Target, a nuclease from Iodobacter fluviatilis: MMNPNQIRNILISGLLTVAVSNLAGCDAPKPPLLGTESNAPDTLSGVVRGVMDGDTVKISDGTKEVKCRLAQIDAPEKNQQGGKASKKALSDLIFGKTVSYIVVDTDQYKRSVCKIFSQGEDINAAQLKSGNAWVYTAFNKDPNYVDLQNQARQARLGLWSDQNPIPPWEYRKSNKKSR

Starting minibinder: GYITTQYTMLIEDVKQIAPDRLRARVKIFYPYDGELRVLRATVIVAYREDLTEEQIVRAIERAGLRVLARELLRRQ

In silico complex, binder last:
């Protein structure tokens, strides 16, 4: 038995396909109509001024810097096999670019935990799709992210070109000096 | 014809408002015209004590996606 009032800050992504009729407006489903229009920005924006590793960046809005850890993924550590490639992949995607981001949590080190978008593309997902990160969650895994990781593994991309890649959380247990 | 969009949904919180009902506040981010747009919605879903967290989250997702579907059709 769970307390549903404890459900909060759950992140889900996917694709939605909607049929469009040539006779528009006639047959739309009757959804619950409790949505509201937004009167304030719900996303943040800034320029990527640093890429620390394959899942950690610094973003500046011109007045302050925020260190963002990419939500739901875990990239190889800097000194781990694949770490330099993962960092380079993220840098190639977004370094020096203006991005949009959503802060979904703050971790125990006071970093913002973020989902990052560049020109509408989910950058957290892009790291999985290219084989440059692992899905990282204990439960409530985003099925789309799991599917992207599995596709990258079957295509032997990035990390998955190695027959026995070591997950970053196992690498950290063995080394205790990576971050 | 069809419209397809990527979406990201953040379920901010869930509150039981009756023995058989939950209220959830969600934000739905989707690309439109090269920008990331946001839709905020409050949805009500059925509750039973035997539901798992995953079942509740899926029900909220379905309800939120109905709101997004209407917004996409409105923007036609």

The site centered on a target strand running from N9 to A19, which paired with the binder's first strand through backbone hydrogen bonds. The binder's helix covered hydrophobic side chains along it, while its second and third strands reached target D42, T43, I102 and F117. All structures and binding effects here were computed, not measured. Substitutions are always in the binder, and the starting design was the first lead.

The first design was V14->L/L36->Y. V14 had paired with the backbone of target I7, and L36 had rested against target T43 and F117. The pair was worth a look, because it impaired predicted binding. L14 reached target P4 but lost its backbone bond, and binder E12 and Q16 lost theirs too. Y36 traded target T43 for G120. Frayed strand pairing was a plausible cause.

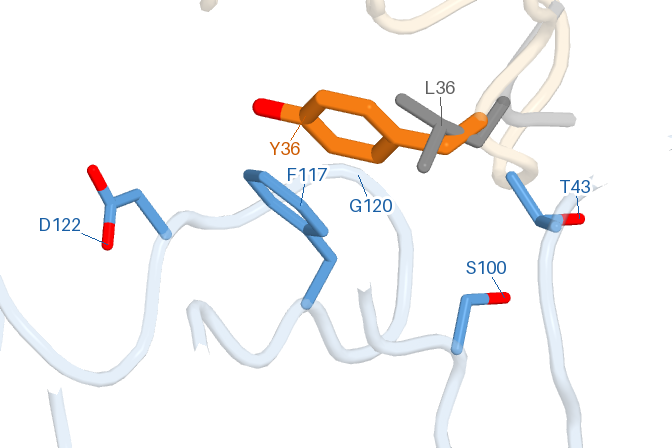
L36->Y near target T43, F117 and G120, with the old side chain gray, the new one orange and target residues blue. Here and below, any dashes link polar atoms that lie close in one sampled model; some don't hold up in repeat predictions, and the text doesn't count them.

In T4->H/E53->Y, the threonine had hydrogen-bonded to target T17, and the glutamate had touched target M2 and I7 and bonded to N140. The predicted consequence for complex formation was no real difference. H4 preserved the bond, while Y53 gave up its own and reached target I10. Binder V57 lost that same I10, so the ring may just have replaced existing packing.

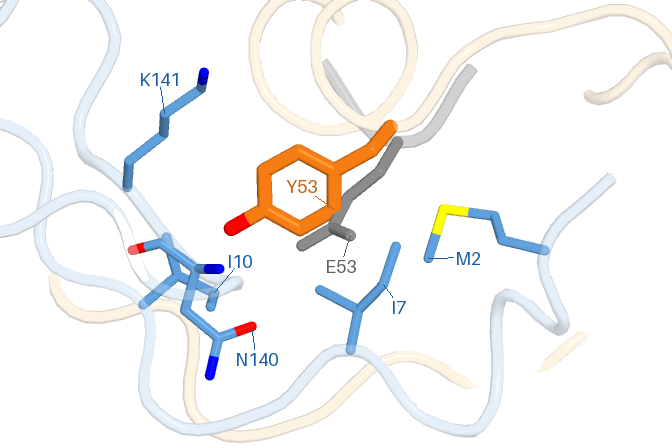
E53->Y near target M2, I7, I10 and N140, with the old binder laid onto the new pose.

Q6->Y/L22->Y/F29->R/E61->L replaced residues touching, respectively, target L15, P4, the D42/T43/I102 patch and I12. Carrying these, the modelled complex appeared less stable than the current lead. It could not be placed reliably, so there were no new contacts to read. Putting a charge against target I102 might have hurt, but any of the four could have been responsible.

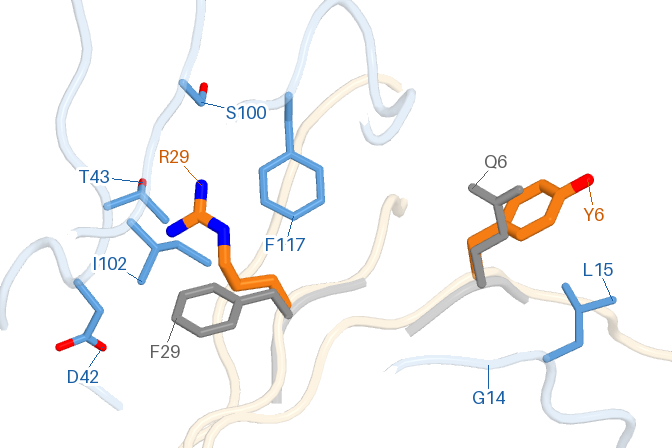
Q6->Y/F29->R near target L15, D42, T43 and I102, with the variant laid onto the earlier pose.

Next came P31->F/V38->G, in the second and third strands. P31 had only grazed target G120, and V38 had leaned on target D42. The pair improved predicted binding and became the current lead. F31 lay against target F117 and G120, plausibly covering exposed aromatic surface. Removing the valine may also have made room, since binder K27 and F29 now reached target P41. The gain came despite losing the salt bridge from binder R40 to target D42.

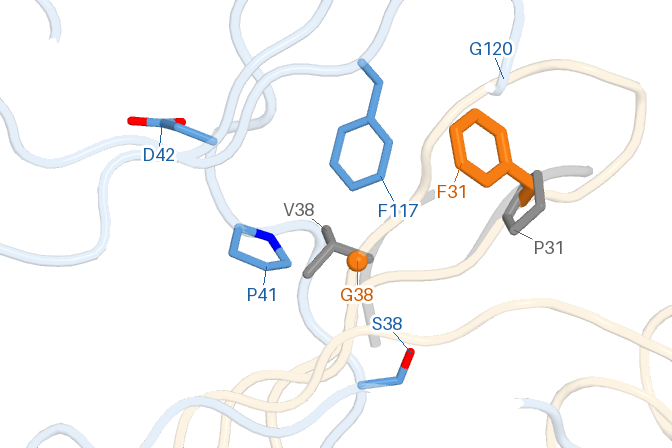
V38->G/P31->F with target P41, D42, F117 and G120.

Y7->V/I44->M removed a tyrosine spanning target S13 through L16 and an isoleucine that skimmed target L33. Predicted complex formation was about the same, so the lead stayed. V7 kept the backbone bond to target G14 and the contact with L16, while M44 hardly reached the target. The ring's wider coverage seemed dispensable, at least in this pairing.

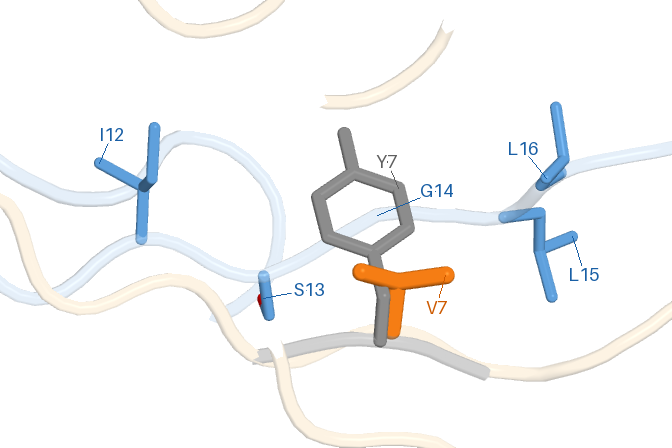
Y7->V beside target S13 through L16.

In M9->I/E49->K, the methionine had made a backbone bond to target I12, and the glutamate sat in a loop without lasting target contact. With both substitutions, the modelled complex appeared more stable, and this became the current lead. The contacts did not explain why, as I9 made the same bond and K49 stayed clear. Isoleucine's preference for strands might have steadied the pairing, or the charge reversal might have helped.

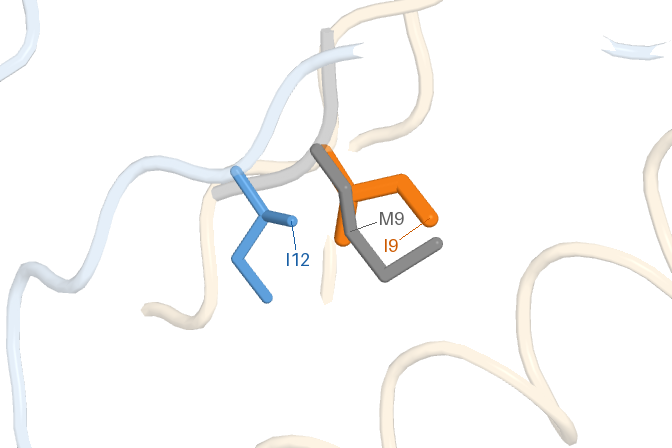
M9->I opposite target I12.

T5->I/T8->V/K15->D/F31->L came next. T5 had paired with target L16, T8 had hydrogen-bonded to target S13 beside I102 and K115, K15 had brushed target N5, and F31 had covered target F117 and G120. The set weakened predicted binding and was dropped. V8 added contact with target L11 but had no hydroxyl for S13, and the other three kept their partners. The missing hydrogen bond and the smaller side chain at 31 were both possible causes.

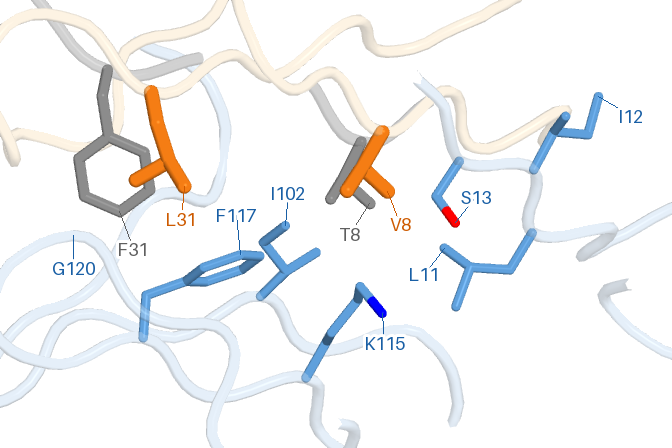
T8->V/F31->L among target L11, S13, K115, F117 and G120.

K27->E/R40->H removed two positive charges. In the current lead, K27 had no persistent partner and R40 only skirted target E37 through A40. The predicted effect on complex formation was a loss. Neither new residue engaged the target, so direct contacts said little. A less positive surface may have been a poorer match for the acidic E37 and D42 on the target.

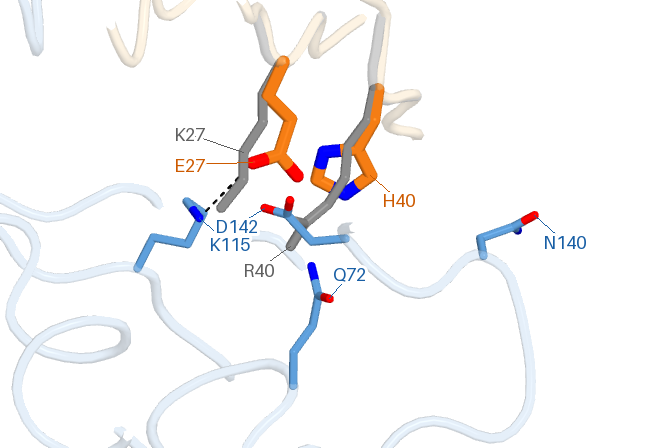
R40->H/K27->E with target Q72, K115, N140 and D142, the old binder laid onto the new pose.

In T5->M/Y7->L/I11->K/L72->M, the first two residues had paired with target L16 and G14. I11 had paired with target N9 and I10 and nestled against I10 and I12, while L72 had grazed target L16 and V18. Carrying these, the modelled complex appeared far less stable than the current lead. K11 stretched toward target I7 and R8, leaving I12, and backbone bonds to target N9 disappeared. A charge among isoleucines was the likeliest problem, though it was never tested alone.

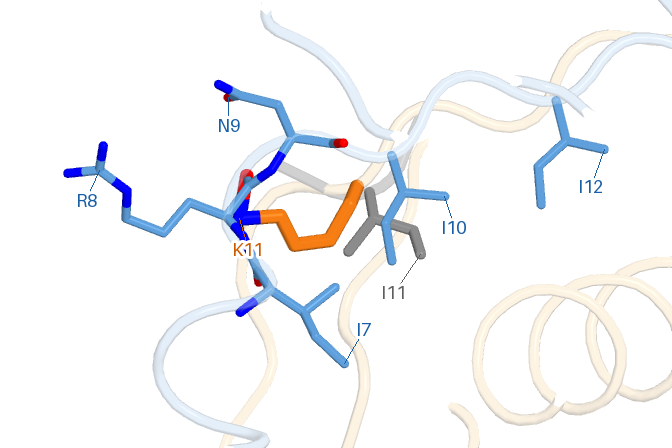
I11->K beside target I7 through I10 and I12.

T42->D/I44->V changed the third strand, where T42 had a backbone bond to target G35 and I44 just reached target L34. The pair left predicted binding essentially unmoved and was not kept. D42 in the binder lost that bond, and V44 made no regular contact, suggesting that this edge contributed little.

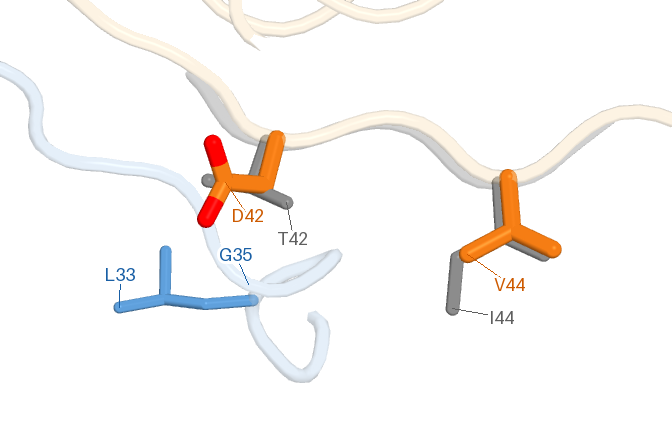
T42->D/I44->V near target L33 and G35.

In Q6->N/E12->D/E35->R/A59->L, Q6 had bonded to the backbone of target G120 and E12 had paired with target N9. The other two had stood clear of the target. The predicted consequence for complex formation was a gain, making this the current lead. N6 and D12 kept their bonds, and R35 and L59 remained out of contact. Elsewhere, binder T4 reached target L15, L36 reached target Y101, and R40 bonded to the target N39 backbone. A subtle reseating may have helped, but no single substitution could take the credit.

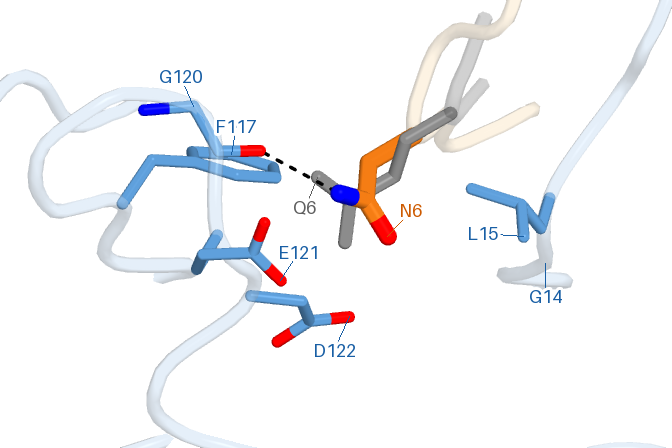
Q6->N near target L15, F117 and G120.

L36->V/R70->E shortened a leucine lying among target T43, S100, Y101 and F117, and reversed a helix charge that had no regular partner. With this pair, the modelled complex appeared far less stable than the current lead. V36 no longer reached target Y101, and binder F31 lost target F117. Together with the earlier tyrosine, this suggested that leucine's size and shape suited the patch, although E70 could also have contributed.

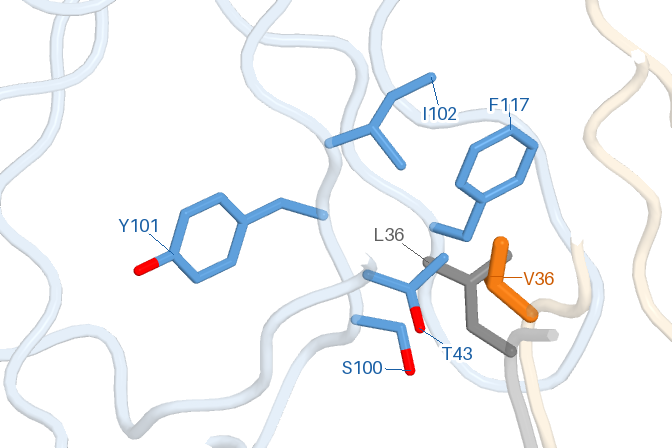
L36->V among target T43, S100, Y101 and F117.

F29->M/K49->R/E53->K/L68->Y followed. F29 had covered target P41, T43 and I102, K49 had been free, E53 had touched target M2 and I7, and L68 had met target L16. The set sharply impaired predicted binding. M29 retained only target I102, while K53 and Y68 kept their partners, K53 adding target F139. Losing the broad ring probably mattered, and a restored salt bridge from binder R40 to target D42 did not rescue the design.

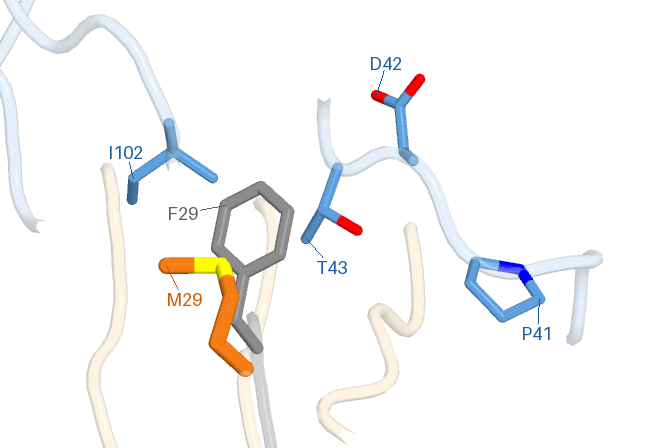
F29->M facing target P41, T43 and I102.

In Q16->N/R40->H/A41->E/T42->I, Q16 had bonded to target N5, R40 had held target N39 and P41, A41 had skimmed target E37, and T42 had been free. The predicted effect on complex formation was a large loss. N16 kept its bond and I42 stayed clear. H40 made a backbone bond to target N39 but lost the packing, and E41 placed an acid near target E37. Charge repulsion may have contributed, along with the lost bonds from binder N6 and D12.

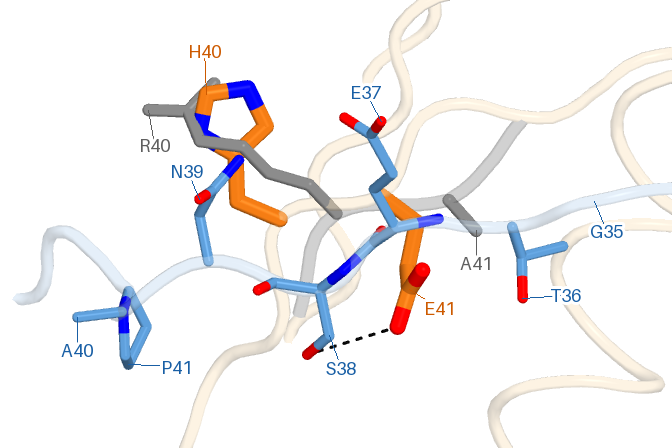
R40->H/A41->E along target T36 through P41.

Y7->H/E54->D altered the tyrosine over target S13 through L16 and a glutamate grazing target P143. Carrying these, the modelled complex appeared less stable than the current lead. H7 gained a hydrogen bond to the target G14 backbone but left S13 and L16, and D54 only brushed target N140. Since valine had kept L16 and been tolerated, losing that hydrophobic contact seemed more relevant than losing tyrosine itself.

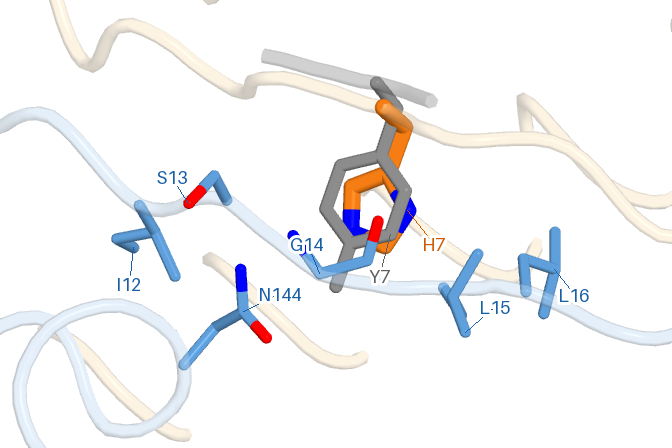
Y7->H beside target S13 through L16.

The best design overall combined P31->F/V38->G, M9->I/E49->K and Q6->N/E12->D/E35->R/A59->L. It was predicted to bind far better than the start, with a confidently modelled interface.

Final sequence: GYITTNYTILIDDVKQIAPDRLRARVKIFYFYDGRLRGLRATVIVAYRKDLTEEQIVRLIERAGLRVLARELLRRQ

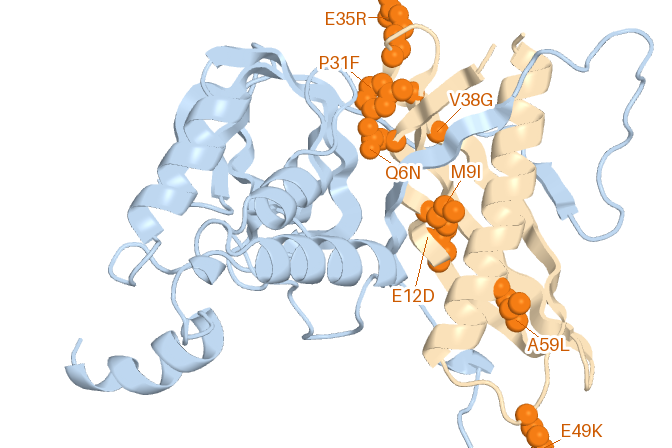
The whole final complex, with the target pale blue, the binder pale orange and side chains changed from the start as orange spheres.

For this target, the predictions favored an unbroken binder strand paired along target I7 to V20, including the bonds around N9. They favored hydrophobic side chains on it, with isoleucine at binder 11 against target I10 and I12, valine at 14, and a residue at 7 that reached target L16. The lead also kept small polar groups at binder 6 and 8 for target G120 and S13.

At the target's P41/T43/I102/F117 patch, the preferred binder combination was phenylalanine at 29 and 31, leucine at 36 and glycine at 38, with arginine at 40 along the neighboring loop. Binder positions 4, 42 and 44 looked more forgiving. The predictions argued against charges at 11 or 29, resizing L36, and making the surface near target E37 and D42 more negative. Every substitution came with others, so these preferences remain inferences.